# Substitutions in a minibinder against a YopX family protein

The target is a YopX family protein from Carnobacterium maltaromaticum.

Target sequence: MREIEFRAFVKETRKMKKVVSVDFILKKIEIWLGIQMKILEFDEVELMQFTGIKGYTREGSEEQGVYQGDSITIFQESLPAGYYLEEYITGIVDLDETGTAFIIKNAKIESLNENIPRNDGDMEISLNVPSDEDLKEVFLHHFDLTPDDVTINGNIHDNPELLEEAK

Starting binder: MKIEVKIDSSFFRKGGRYRVRIYIVSEEGVLALVRIRNVDKNTAPEDLVERAVEFARRVLGEDFEVEEIKII

Every structure and binding effect described here is a computed prediction, and none has been measured.

## Round 1

S10L and F11Y alter the binder's first strand, where S10 grazes target R58 and F11 grazes target T151. The pair probably leaves predicted binding about as tight as before, so the starting design remains the reference. L10 stays peripheral, while Y11 rests against target R58 and makes a backbone hydrogen bond with T151, to no evident benefit.

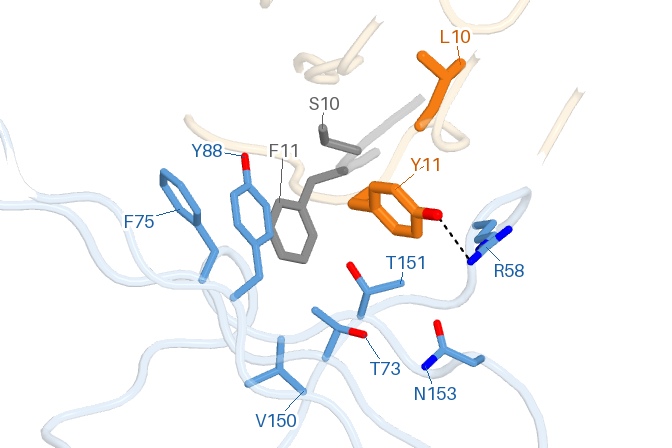
S10L and F11Y near target R58 and T151, with old side chains gray, new ones orange and target residues blue. Each close-up shows one of several predicted models, with close polar atoms joined by dashes; the discussion ignores those that don't recur across predictions.

## Round 2

S10I replaces the same serine, and L60A shortens a helix leucine that lies against target L127. The predicted verdict is reduced binding, and the reference stands. The variant has no reliable placement on the target. Alanine may be too short to cover L127, though the isoleucine could also be responsible.

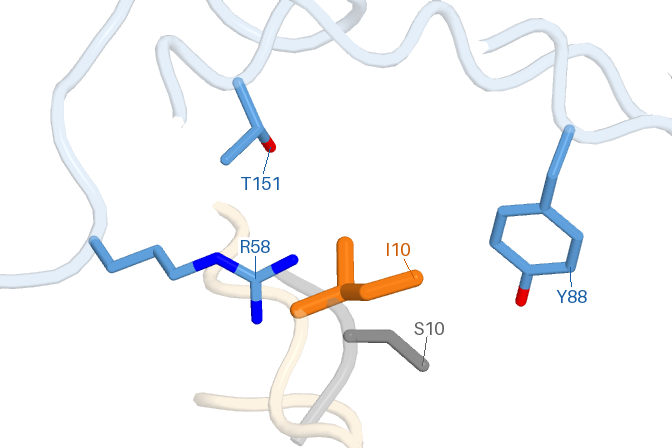
S10I with target R58, Y88 and T151.

## Round 3

R19V, R21H and F55Y come together. On the second strand, binder R19 touches target F75 and pairs with E77 and E86, while binder R21 lies against target Y88 and pairs with E110. Binder F55, on the helix, covers target N119, D120 and M123 through I125.

The variant is predicted to engage the target far less strongly than the reference and is dropped. Its position is uncertain, but removing arginines that face carboxylates is a plausible cost.

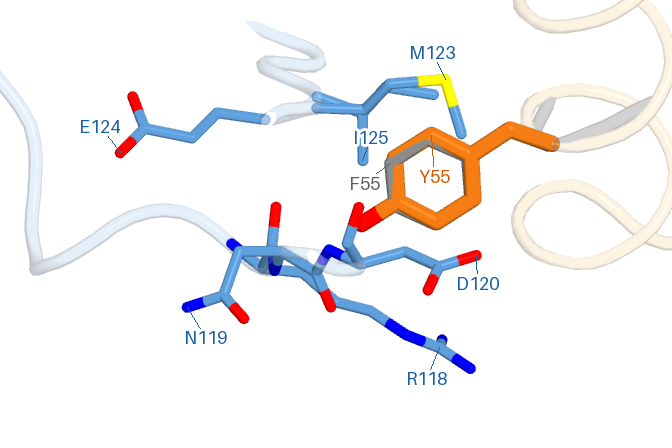
Overlay of F55Y with target N119, D120, M123 and I125.

## Round 4

S9K, S10F and V30P replace marginal residues: both serines brush target R58, and the loop valine brushes target V129. Together they leave a stronger predicted binder, which becomes the reference.

P30 now sits against target V129, K9 has no lasting partner, and F10 still only skims target R58. Binder R35 gains target L112 but loses its hydrogen bond to Y84, and binder V34 leaves target M123. Proline may stiffen the loop while adding nonpolar contact, though its share cannot be isolated.

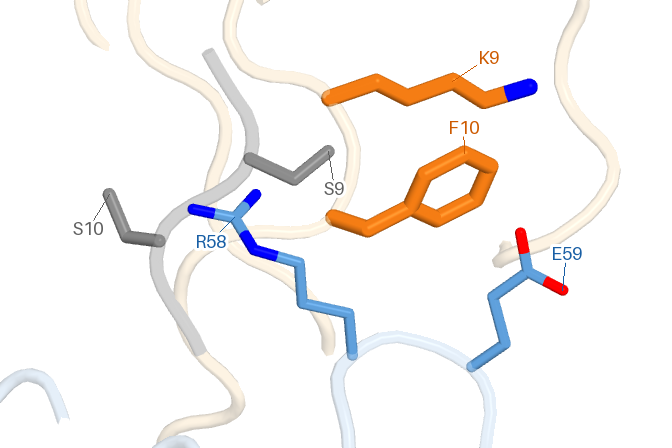
Overlay of S9K and S10F beside target R58 and E59.

## Round 5

F12S removes a first-strand ring lying on target T73, F75 and Y88, and I36E puts an acid where the third strand meets target M123. Predicted affinity comes out ahead of the reference, and both substitutions are carried forward.

S12 just reaches target D148, and E36 touches target D122 as well as M123. Meanwhile binder F10 settles onto target T73 and T151, and binder F11 onto target Y56. I suspect that removing one ring makes room for its neighbours. The contacts do not explain why a glutamate would be welcome beside an aspartate.

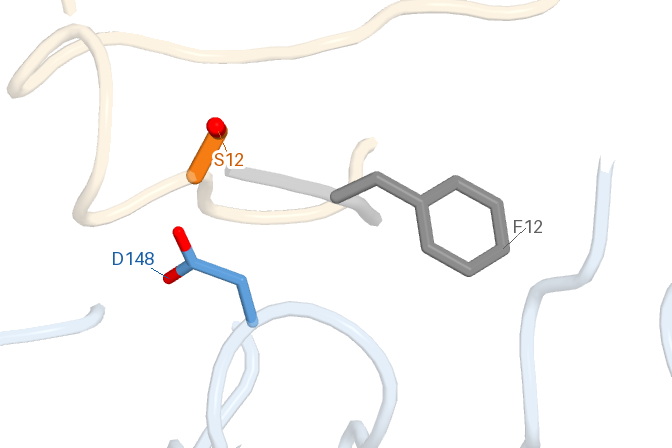
Overlay of F12S near target D148.

## Round 6

R35F and A56F introduce aromatic rings. Binder R35, on the third strand, forms salt bridges with target E86, E114 and E124, hydrogen bonds to Y84 and S126, touches Y84 and L112, and pairs its backbone with E124. Binder A56, on the helix, hardly reaches target I125.

The pair probably leaves the binder holding on far less tightly, according to the model, and is discarded. No trustworthy complex emerges. Phenylalanine cannot answer that cluster of negative charge, and a ring at 56 may add crowding.

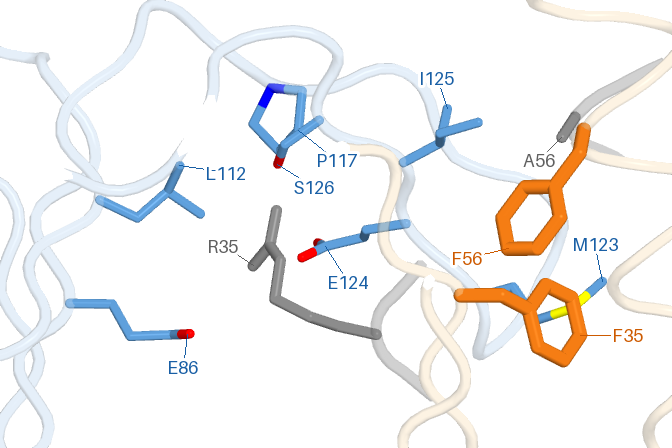
Overlay of R35F and A56F among target E86, L112, E124 and I125.

## Round 7

F11P replaces a ring touching target Y56 and G60, and Y23F removes the second-strand hydroxyl that hydrogen bonds to target E110. The computed verdict is improved binding, making this the reference.

P11 nestles against target Y56 and R58, and F23 meets target P130. Binder R35 lets go of target L112. Proline may steady the chain beside F10, and a plain ring suits a nonpolar partner like P130. Either could supply the gain, and the lost hydrogen bond appears dispensable.

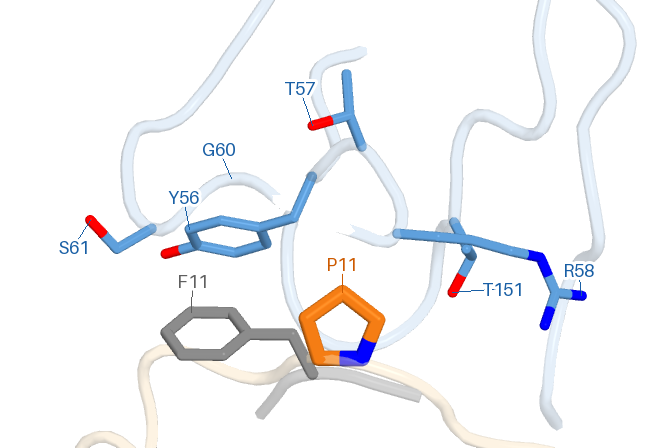
F11P beside target Y56, R58 and G60.

## Round 8

R21H and R35Y replace the binder arginines facing target Y88 and E110, and target E86, E114 and E124, respectively. This variant is modelled as engaging far less strongly than the reference, which stays. Its docking is unresolved. Tyrosine is neutral and histidine mostly so, which suggests that hydrogen bonding alone cannot replace these salt bridges.

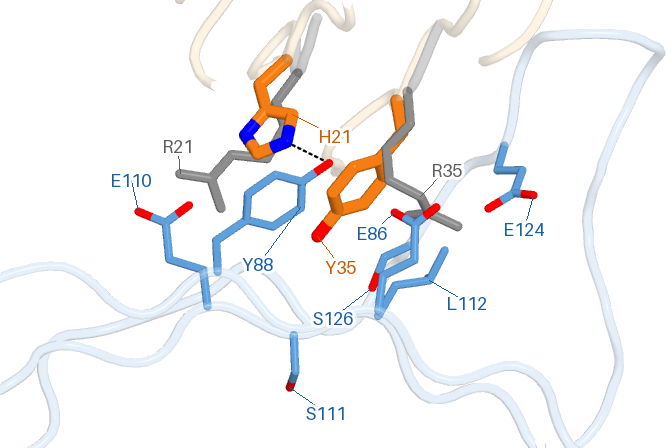
R21H and R35Y with target E86, Y88, E110 and E124.

## Round 9

K9R changes a residue making a backbone hydrogen bond with target R58. R21E reverses the charge facing target E110, and E36K reverses the one beside target D122 and M123. They leave a much weaker predicted binder and are not kept. There is no dependable complex to inspect, but repulsion between binder E21 and target E110 is a likely contributor.

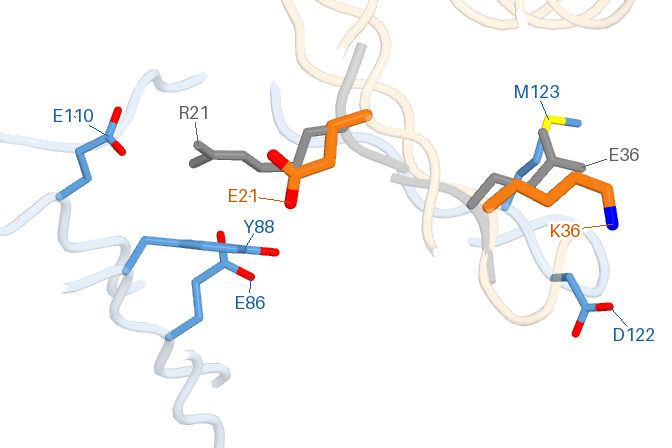
Overlay of R21E and E36K with target Y88, E110, D122 and M123.

## Round 10

R21K and E36Q revisit the arginine against target Y88 and E110 and the glutamate against target D122 and M123. Computed affinity comes out far behind, so the reference holds.

K21 keeps both partners, including the salt bridge, and Q36 keeps M123 but loses D122. Such modest changes hardly explain the drop. Arginine's flat guanidinium may fit against Y88 better than lysine's amine does, but the glutamine could equally be the cause.

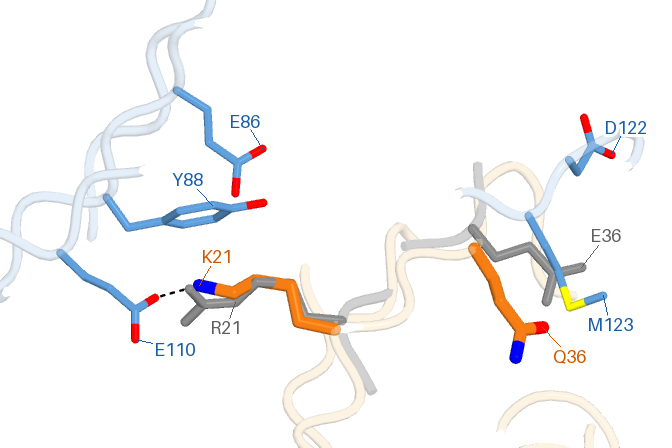
R21K and E36Q with target Y88, E110, D122 and M123.

## Round 11

F10D replaces the ring now lodged among target R58, T73, Y88 and T151, while L31M changes a third-strand residue with only a glancing contact to target L127. In the prediction, the pair probably loosens binding greatly, and it is set aside. The binder finds no convincing position. Aspartate would lose the ring's broad surface and be costly to shield from water, even near target R58.

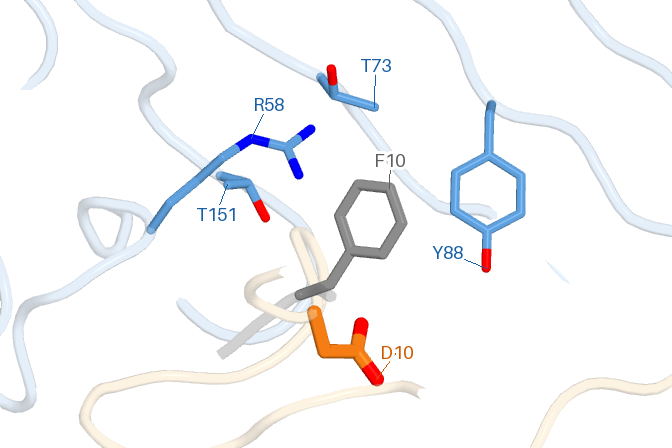
Overlay of F10D among target R58, T73, Y88 and T151.

## Round 12

A32W enlarges a third-strand alanine touching target I125, and F55I shrinks the helix residue covering target N119, D120 and M123 through I125. The modelled verdict is sharply reduced binding, with no change of reference.

W32 merely skims target L127, and I55 retains only I125. Binder V34 loses target I125, and binder R13 and R19 lose hydrogen bonds to target D148 and Y88, respectively. Tryptophan may wedge the surfaces apart while isoleucine covers too little.

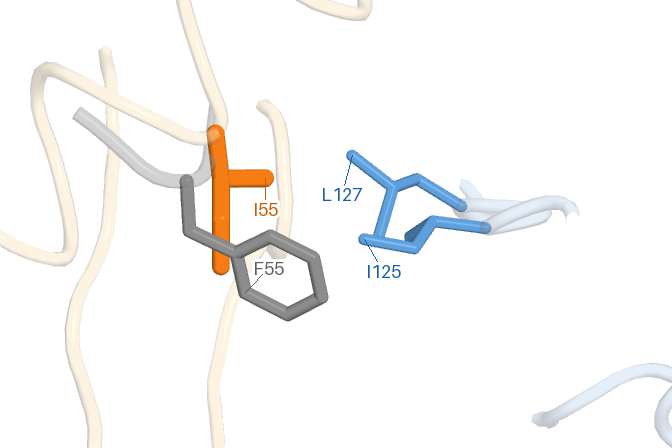
Overlay of F55I with target I125 and L127.

## Round 13

F10Y adds a hydroxyl to the ring among target R58, T73, Y88 and T151, and F23M replaces the ring on target P130. R58E reverses the binder's own R58, a helix residue paired with target D120.

The variant is expected to engage far less strongly than the reference and goes no further. With its placement in doubt, I would suspect repulsion from D120, although either ring change could contribute.

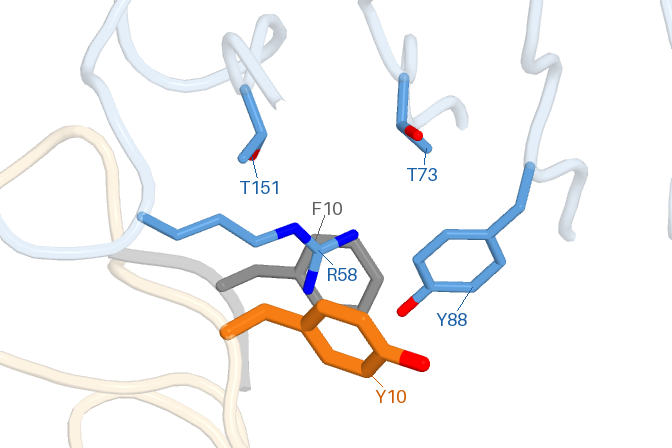
Overlay of F10Y with target R58, T73, Y88 and T151.

## Round 14

L31A trims the leucine at the edge of target L127, and V59E charges a helix position touching target R118, I125 and L127. They leave a weaker predicted binder, so the reference is retained.

A31 brushes target L127 and V129, while E59 keeps only I125 and forms no salt bridge with R118. Binder P30 loses target V129, though binder R35 regains its hydrogen bond to target Y84. This largely hydrophobic patch probably suits valine better than a carboxylate.

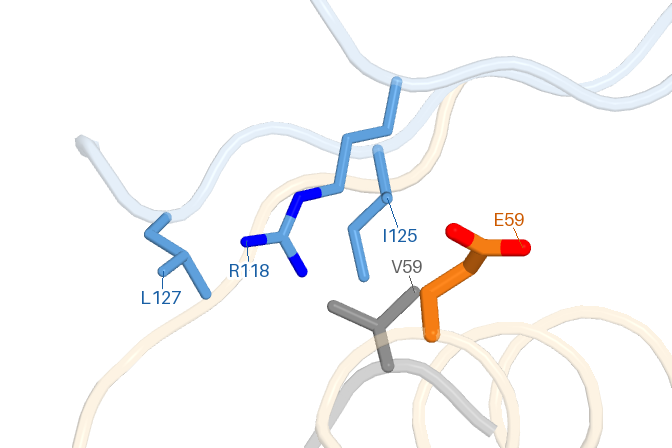
V59E beside target R118, I125 and L127.

## Round 15

R19Q changes an arginine that now touches target F75 and hydrogen bonds to Y88. R37I changes a third-strand arginine that forms a salt bridge with target E77 and pairs its backbone with D122. Predicted affinity comes out far behind the reference, and neither is adopted. The complex is poorly defined, plausibly because this acidic face loses long, positively charged partners.

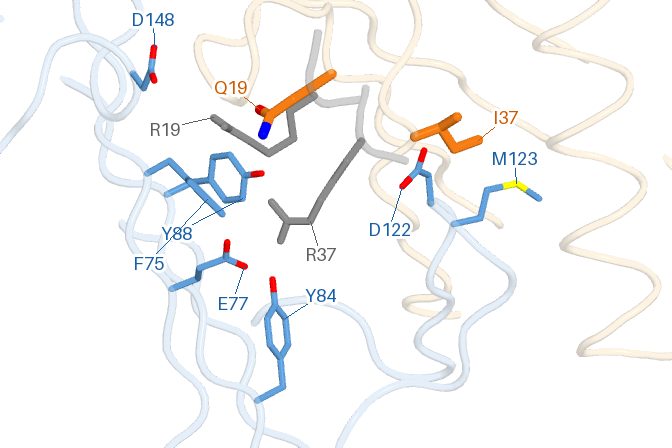
Overlay of R19Q and R37I with target F75, E77, Y88 and D122.

## Round 16

F10Q replaces the ring beside target R58, T73, Y88 and T151, while A32Y and V34K alter small residues resting on target I125. The modelled result is probably much looser binding, and the reference stays. No credible arrangement appears. Bulk and charge around I125 may disrupt the close fit of the third strand, compounding the loss of F10.

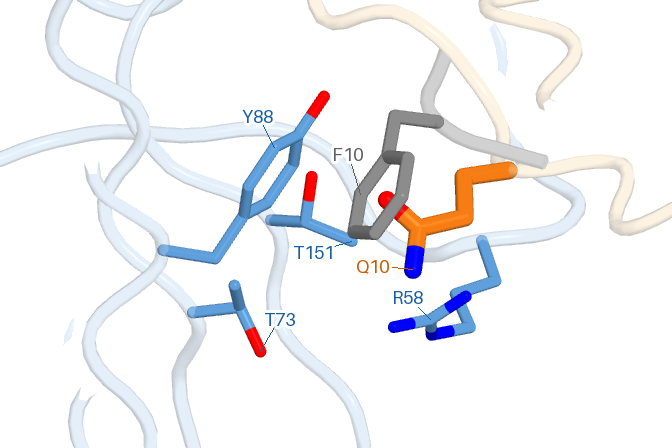
Overlay of F10Q with target R58, T73, Y88 and T151.

## Round 17

R19M replaces the arginine against target F75 and Y88, and R58K replaces the binder's helix arginine paired with target D120. The predicted verdict is greatly reduced binding, and both are dropped.

M19 touches target Y88 but loses the hydrogen bond and F75, while K58 has no steady partner. Binder R13 also loses target D148, and binder R35 loses target E114. Charge alone may be insufficient at 58, where arginine offers extra reach, though M19 could account for the decline.

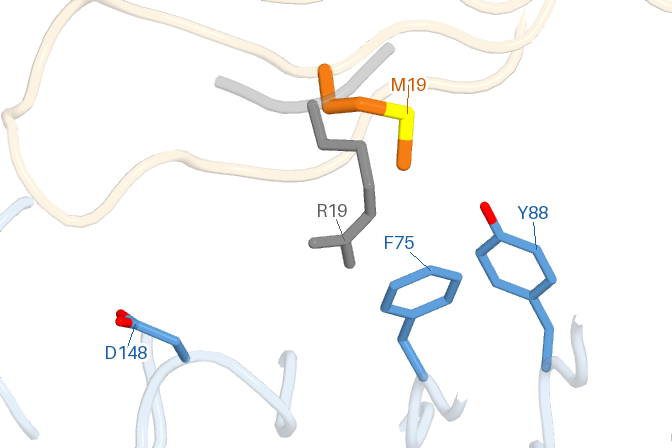
R19M near target F75, Y88 and D148.

## The resulting design

The best design is the round 7 reference, carrying S9K, S10F, F11P, F12S, Y23F, V30P and I36E. It is predicted to bind far better than the start, with a confidently modelled interface.

Final binder: MKIEVKIDKFPSRKGGRYRVRIFIVSEEGPLALVRERNVDKNTAPEDLVERAVEFARRVLGEDFEVEEIKII

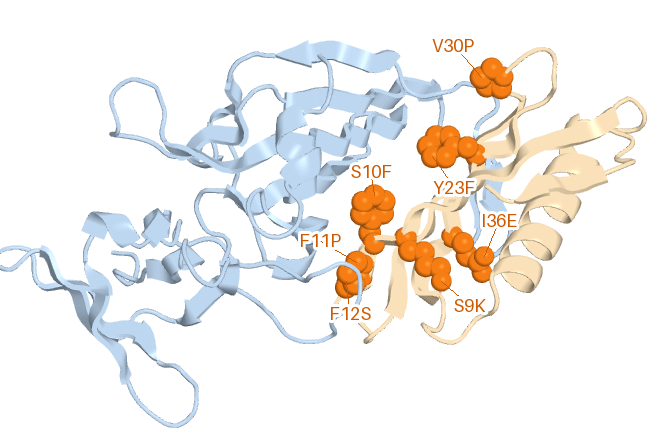
The whole final complex, with the target pale blue, the binder pale orange and side chains that differ from the start as orange spheres.

## What this target wants

The predictions favor a third strand whose backbone, at binder positions 33, 35 and 37, pairs with target S126, E124 and D122. Around it they favor arginines: binder R35 for target E86, E114 and E124, R21 for E110 and Y88, R37 for E77, R19 for F75 and Y88, and R58 for D120.

Nonpolar contacts complete the interface. Binder F55 covers target M123 and I125, while the compact A32, V34, V59 and L60 fit around target I125 and L127. Binder F23 and P30 meet target P130 and V129. On the first strand, the favored combination is F10 against target T73, Y88 and T151, P11 against target Y56 and R58, and a small residue at 12. Glutamate at binder position 36 is favored for reasons that remain unclear.

The predictions argue against replacing those arginines, even with lysine at 21 or 58, making position 10 polar, enlarging 32, shrinking 55 or 60, or charging 34 or 59. Since every round changes several residues, these preferences are inferences from combinations.